# A helical minibinder against a Lachnospiraceae PadR family regulator

The starting design was a 90-residue minibinder that laid its third and fourth helices against the C-terminal region of its target, a PadR family transcriptional regulator from Lachnospiraceae.

Target sequence: MIFIIETARQLSVPNRKGFSPPPNYMHSRENHMSRKIKITGTEDSFAESLQNCLGEMLVLFLLKQKPMYTYEIMQEINRISNGSFSYKSLYPYIYRLKNAGCIDEESTAVANNRTRIYFHITESGREHLVKIKRKYREITTAANLMLDLDDMIYTRRDE

Starting binder: SLEREIFKAKARAIAIKIIEATKSAKSEEEIERIVRKILKGVSSKMVFEVIGQSMKFLRKADDEEGRRIAAIIKASAKVFKEKRRAERAQ

Folding the sequences together gives this model.
């Protein structure tokens, strides 16, 4: 089937040739893009892929509850999931959510004249969360249905 | 064909009946009981189509209704499997 090739051609985007790329140093993006499918077919790689797909939703879900700083979000995800989700870094999810306008950061003064950066969900983020939770529920319900039906989907011996 | 559309319409009506009957349910256990009652006597083929129609409602549901409809689908799948097992034992 060839329709996937058509989708790939729609990616010919005009690049902005800004003089100085704003994201300098955090640009290890090319590395994770080039390596995201190197290890497949294992239980660990499957679990990692699932966790990566869900990171933005879980971050957004927690920030809907209250503003949090990054380490706090990481701790709460692990605690609430009983260790089923354990992220070493939330930066990719926070970065993408900020760029999409779904969260904003806010500096808050703390003891000793230090500031702590908290993230909070925006109205756009609340709307986005509603949509992706709905899609997630649809997809996971369908997947669970398929797995639960097992070999009962087809007429057994009357083919 | 007209026969297929009538079949789908009946399945949709059953899905709506389950969704309405479960609005006041307070647990997944109560939801399952209601699903089993409504689907009693319904063929496995029709139960499968009811599941499909319920999925269409799930796509549009808000958070609370979505949890309930997902529980309806889970219970309906159990009923489907039981009916298919009974058919295979015949």
């Amino acid at each position: 089937m060839i329709f996937i090739i058509e989708t790939a051609r729609q990616l010919s985007v005009p690049n902005r040739k800004g003089f100085s790329p704003p994201p300098n140093y955090m640009h290890s993006r090319e590395n994770h893009m080039s390596r995201k499918i190197k290890i497949t077919g294992t239980e660990d790689s499957f679990a990692e892929s699932l966790q990566n797909c869900l990171g933005e939703m879980l971050v957004l879900f927690l920030l809907k509850q209250k503003p949090m700083y990054t380490y706090e979000i990481m701790q709460e995800i692990n605690r609430i999931s009983n260790g089923s989700f354990s992220y070493k870094s939330l930066y990719p999810y926070i970065y993408r959510l900020k760029n999409a306008g779904c969260i904003d950061e806010e500096s808050t003064a703390v003891a000793n004249n230090r500031t702590r950066i908290y993230f909070h969900i925006t109205e756009s983020g609340r709307e986005h969360l509603v949509k992706i939770k709905r899609k997630y529920r649809e997809i996971t319900t369908a997947a669970n249905l398929m797995l639960d039906l097992d070999d009962m989907i087809y007429t057994r011996r009357d083919e | 064909s007209l026969e297929r559309e009538i079949f789908k319409a009946k399945a949709r009506a059953i899905a709506i009946k389950i969704i309405e009957a479960t609005k006041s349910a307070k647990s997944e256990e109560e939801i399952e009981r209601i699903v089993r009652k409504i689907l009693k006597g319904v063929s496995s083929k029709m139960v499968f189509e009811v599941i499909g129609q319920s999925m269409k409602f799930l796509r549009k549901a808000d958070d609370e209704e979505g949890r309930r409809i997902a529980a309806i689908i889970k219970a309906s799948a159990k009923v489907f499997k039981e009916k298919r097992r009974a058919e295979r034992a015949q």

Below, residues numbered above 90 are the target's, and the rest are the binder's. Phe48, Ile51, Met55, Leu58, Ile73 and Phe80 covered a helical face running from Arg137 to Leu149. At one end, Arg59 paired with Glu138, and Asp63 with Lys133 and Arg137. At the other, Lys81, Arg84 and Arg88 hydrogen-bonded to the target's backbone around the Met152 loop.

All structures and binding changes here were computed, and none was measured. Each round altered the template, meaning the best design up to then.

## The two ends of helix 4

Round 1 tried p.Gly66Phe + p.Arg84Trp. Gly66 grazed Arg137, while Arg84 lay against Met152 and hydrogen-bonded to the backbone of Met152, Ile153 and Tyr154. The predicted hold on the target was looser than the template's, and no reliable pose emerged. Tryptophan cannot reproduce arginine's spread of hydrogen bonds, and phenylalanine may have crowded position 66, but either swap could have been responsible.

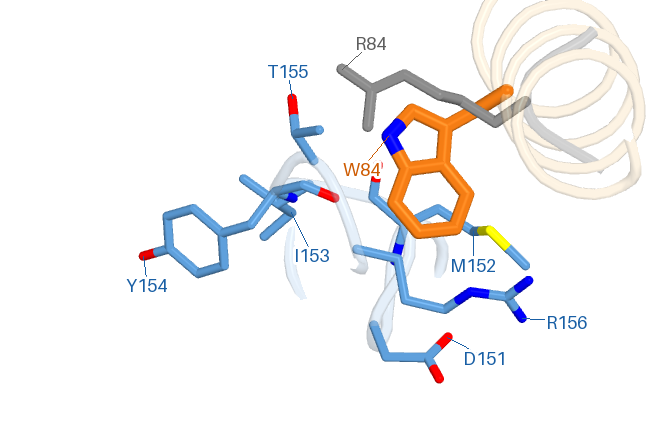
The p.Arg84Trp swap beside target residues Asp151 to Arg156, overlaid on the earlier pose, with the old side chain gray, the new one orange and the target blue. Throughout, dashed lines are the polar contacts of just the one model drawn; only those that persist from model to model count as bonds in the text.

Round 2 combined p.Gly66Gln + p.Phe80Lys, changing the same glycine and a ring that rested on Leu149 and Met152. The variant was predicted to associate far less readily and could not be placed with confidence. A charge against those greasy side chains was plausibly costly, though the glutamine may have contributed.

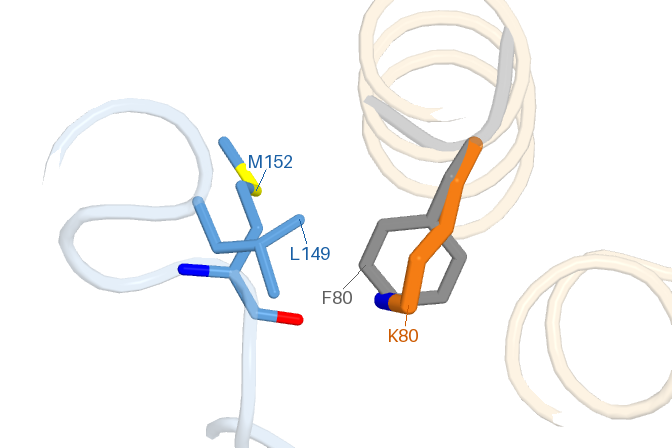
The p.Phe80Lys swap near Leu149 and Met152, overlaid on the earlier pose.

## The face around Thr141 and Leu145

Round 3 introduced p.Lys74Leu + p.Ala77Gly. Lys74 had no consistent partner, and Ala77 only brushed Leu145. The pair was predicted to favor complex formation and became the template. Leu74 packed against Thr141, Asn144 and Leu145, while Gly77 lay lightly against Leu145 and Leu149.

Elsewhere, Asp62 gained a salt bridge to Arg134, Ala70 met Thr141 and Arg84 reached Thr155. Phe48 left Leu149, Ile51 left Leu145, and Ala61 lost its backbone hydrogen bond to Arg134. Leucine probably supplied missing nonpolar surface, and glycine may have let the helix settle differently, but neither was tested alone.

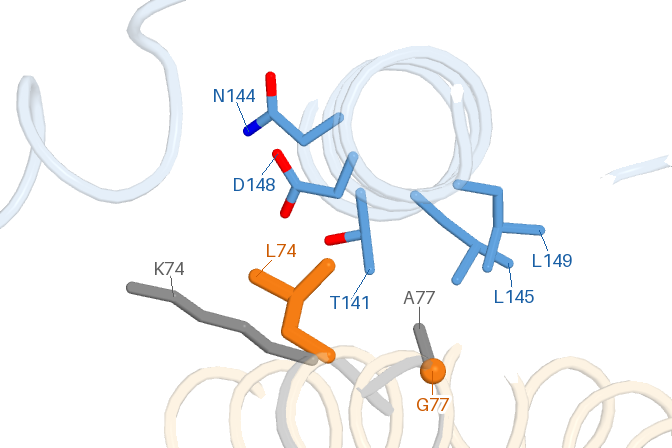
The p.Lys74Leu + p.Ala77Gly swaps facing Thr141, Asn144, Leu145, Asp148 and Leu149, with the old binder overlaid on the new pose.

Round 4 made p.Ile73Val, shortening a side chain that sat on Thr141. The computed effect on binding was neutral, so Ile73 stayed. Valine still reached Thr141, suggesting that isoleucine's extra carbon added little.

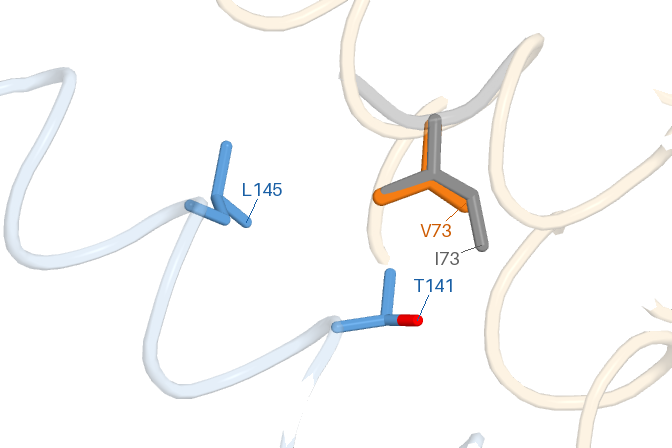
The p.Ile73Val swap beside Thr141 and Leu145.

Round 5 tested p.Met55Phe on helix 3, where the methionine now packed only on Ala142. The predicted hold was firmer, and the swap was carried forward. Phe55 spanned Thr141, Ala142 and Leu145, while farther away Arg88 came near the like-charged Arg156. The broad, rigid ring probably filled the space over the small Ala142 better than a flexible methionine.

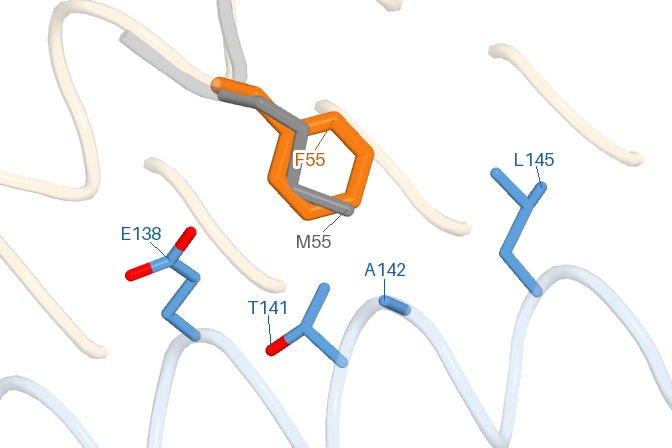
The p.Met55Phe swap among Glu138, Thr141, Ala142 and Leu145.

Round 6 paired p.Ile73Arg + p.Leu74Val. Both old residues touched Thr141, and Leu74 also covered Asn144 and Leu145. Modelled association was much poorer than the template's, with no trustworthy pose. Arginine likely pushed bulk and charge into a snug spot, while valine may have fallen short of leucine's partners; their shares could not be separated.

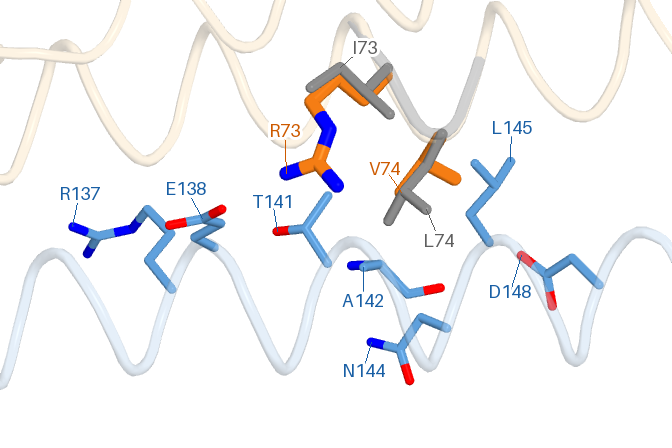
The p.Ile73Arg + p.Leu74Val swaps along the target helix from Arg137 to Asp148, overlaid on the earlier pose.

## Leu149 and the charged margins

Round 7 brought in p.Arg33Ala + p.Phe80Val. Arg33, on helix 2, had no steady contact with the target, and Phe80 by then rested on Leu149 alone. Complex formation was predicted to improve, and both swaps entered the template. Ala33 likewise stayed clear of the interface, Val80 kept the Leu149 contact, and Arg85 gained a salt bridge to Asp151. A smaller nonpolar residue may have helped the helix end seat against the loop, though an indirect contribution from Ala33 remained possible.

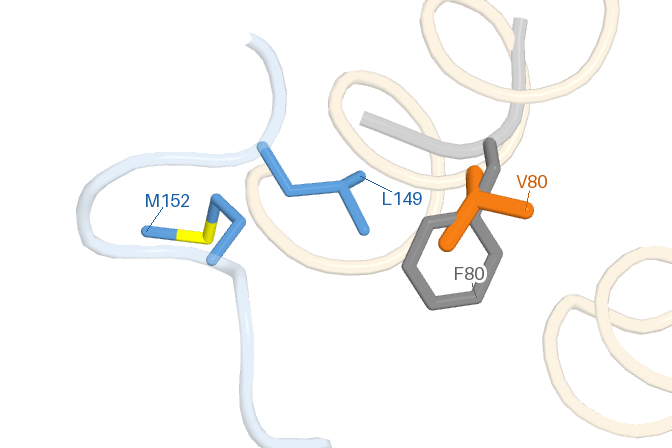
The p.Phe80Val swap next to Leu149 and Met152.

Round 8 tried p.Arg67Lys + p.Arg85Lys. Arg67 sat near the like-charged Arg137, and Arg85 paired with Asp151. The computed verdict was neutral, and both arginines stayed. Lys67 only skimmed Arg137, while Lys85 gave up the salt bridge and leaned on Met152. Either that bridge mattered little, or new packing and reduced repulsion offset its loss.

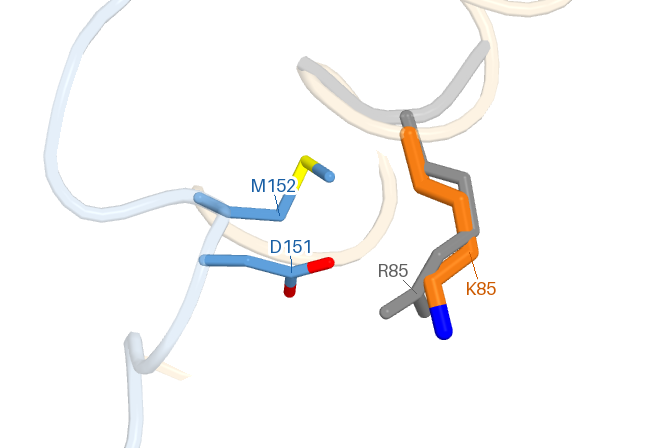
The p.Arg85Lys swap near Asp151 and Met152.

Round 9 made p.Arg59Ile, replacing a residue that both packed against Glu138 and formed a salt bridge with it. The predicted grip was far looser, and the swap was dropped. Ile59 retained the packing but lost the charge pairing. The Asp62 bridge to Arg134 also disappeared, and Arg67 and Ala70 drew away from Arg137. Arg59's bridge therefore seemed to anchor this whole end of the interface.

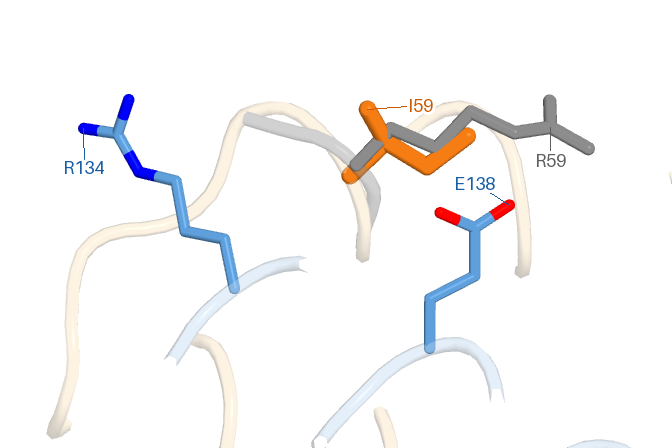
The p.Arg59Ile swap with Arg134 and Glu138.

Round 10 tested p.Ala70Pro, where the alanine nestled against Arg137 and Thr141. The variant was expected to associate much less readily, and its placement was uncertain. Proline lacks the amide hydrogen a helix needs and probably distorted helix 4 at a close-fitting point.

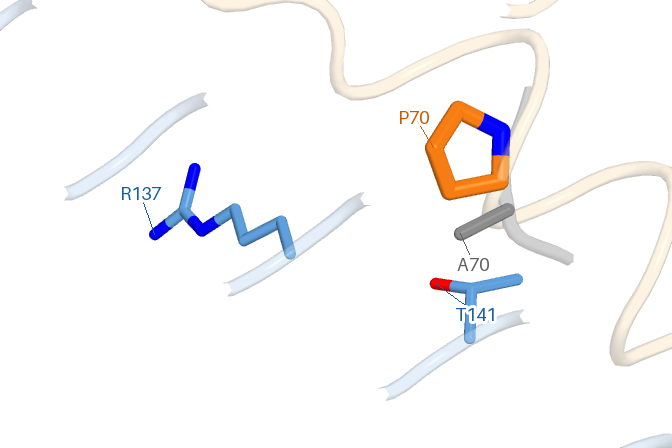
The p.Ala70Pro swap opposite Arg137 and Thr141.

## The Met152 loop and the Arg137 end

Round 11 combined p.Arg59Tyr + p.Lys81His. Arg59 held Glu138, while Lys81 hydrogen-bonded to the Asp148 backbone and lay across Leu149 and Met152. The pair was predicted to strongly disfavor complex formation and gave no dependable pose. Losing the charge at 59 might have sufficed, given round 9, and histidine may also have been too short to replace lysine.

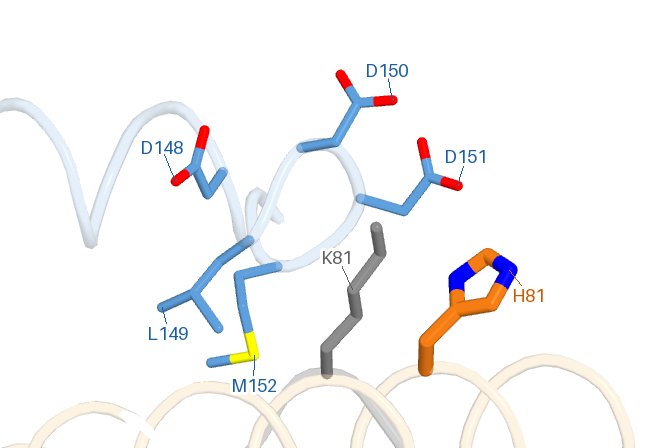
The p.Lys81His swap beside target residues Asp148 to Met152.

Round 12 introduced p.Leu58Pro + p.Arg84Glu. Leu58 packed on Arg137 and Thr141. Arg84 hydrogen-bonded to the Met152 and Ile153 backbone and packed against Met152, Tyr154 and Thr155. The computed effect was strongly unfavorable, with no convincing pose. Either swap could explain it: proline tends to break helices, and glutamate cannot donate hydrogen bonds to backbone carbonyls.

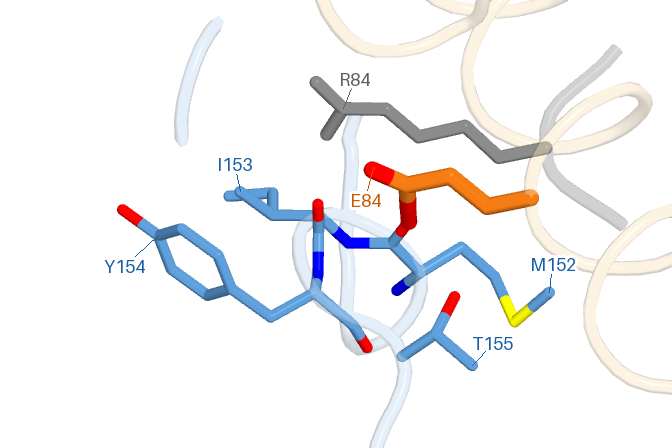
The p.Arg84Glu swap alongside Met152, Ile153, Tyr154 and Thr155.

Round 13 made p.Arg88Lys. The arginine hydrogen-bonded to the backbone of Asp151 and Tyr154, and lay against Met152 and the like-charged Arg157. The predicted hold was neither firmer nor looser, so Arg88 remained. Lysine kept only the Met152 packing, suggesting that those hydrogen bonds were dispensable or had been offset by repulsion from Arg157.

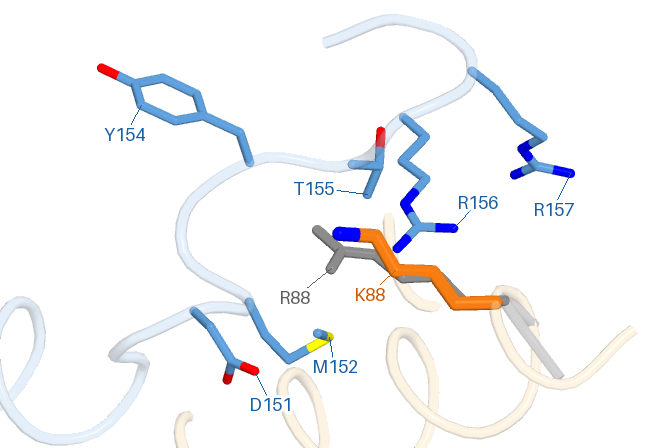
The p.Arg88Lys swap near Asp151, Met152 and Tyr154 to Arg157.

Round 14 tried p.Ala61Tyr in the loop between helices 3 and 4, where alanine just grazed Arg134. Modelled association matched the template's, and the swap was not kept. Tyrosine made equally faint contact, so its ring presumably found nothing to settle against.

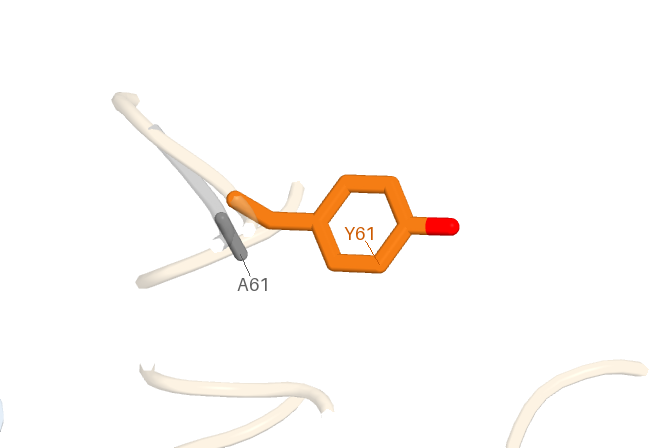
The p.Ala61Tyr swap, with no target residue near enough to draw.

Round 15 paired p.Gly66Ile + p.Arg88Gln, changing the glycine that brushed Arg137 and the arginine that bonded to the Met152 loop. Predicted complex formation fell sharply, and no pose was credible. Every variant enlarging Gly66 had fared poorly, hinting at limited room, but each carried a second swap. Here, losing the positive charge at 88 could also have mattered.

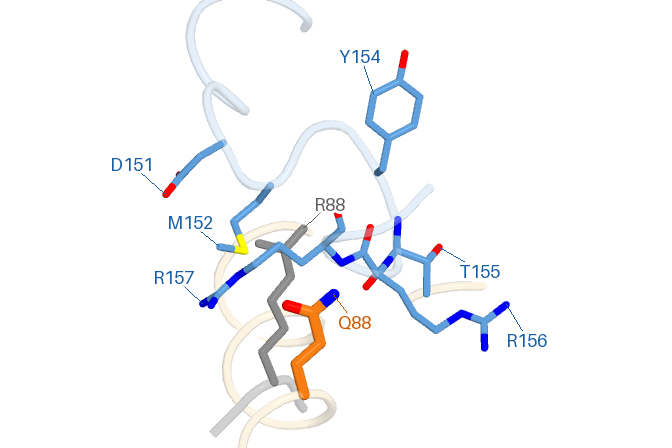
The p.Arg88Gln swap near Asp151, Met152 and Tyr154 to Arg157, overlaid on the earlier pose.

Round 16 tested p.Ala70Ile at the alanine touching Arg137 and Thr141. The computed effect on binding was unfavorable, and Ala70 stayed. Ile70 touched only Arg137, Phe55 lost Leu145, Leu58 lost Thr141, and the Asp62 bridge to Arg134 broke. New backbone hydrogen bonds, from Leu58 to Arg137 and from Ala61 to Arg134 and Arg137, apparently did not compensate. The larger side chain probably wedged the helices apart.

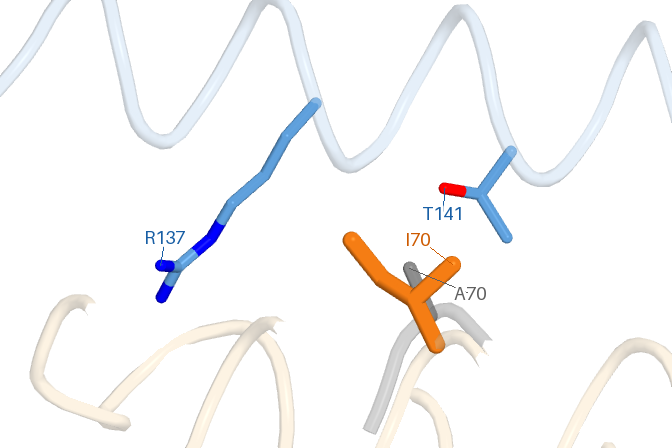
The p.Ala70Ile swap facing Arg137 and Thr141.

## The final interface

The best design was the template from round 7, carrying p.Arg33Ala + p.Met55Phe + p.Lys74Leu + p.Ala77Gly + p.Phe80Val. It had a confidently modelled interface and was predicted to bind far better than the start.

Final binder: SLEREIFKAKARAIAIKIIEATKSAKSEEEIEAIVRKILKGVSSKMVFEVIGQSFKFLRKADDEEGRRIAAIILASGKVVKEKRRAERAQ

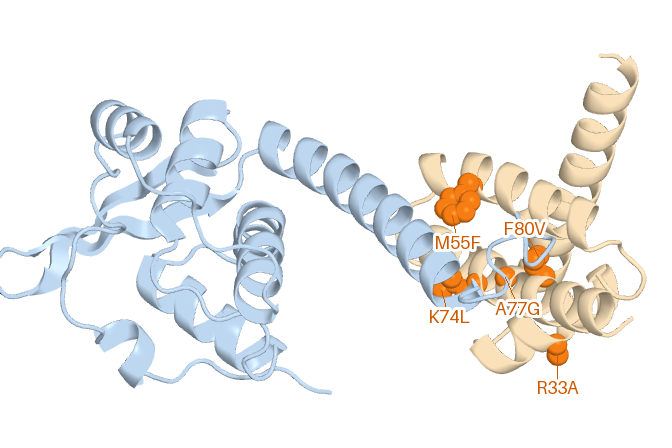
The final complex, with the target pale blue, the binder pale orange and the side chains that differ from the start as orange spheres.

The predictions favored a fitted nonpolar surface over the target's Thr141, Ala142, Leu145 and Leu149. On the binder, that meant phenylalanine at 55, leucine at 74 alongside glycine at 77, isoleucine or valine at 73, and a small alanine at 70, supported by Ile51 and Leu58. Valine was enough at 80.

At the edges, they favored arginine at 59 for Glu138, with Asp62 and Asp63 meeting Arg134 and Lys133. The long hydrogen-bond donors Lys81 and Arg84 held the backbone around the Met152 loop, although neither was changed alone. Lysine was tolerated at 88, and at 67 and 85 together, while a ring at 61 added nothing.

The clearest things to avoid, by these predictions, were losing the charge at 59 and putting bulk or proline at 70. Paired swaps also argued, less directly, against charge at 73 or 80, proline at 58 and anything larger than glycine at 66.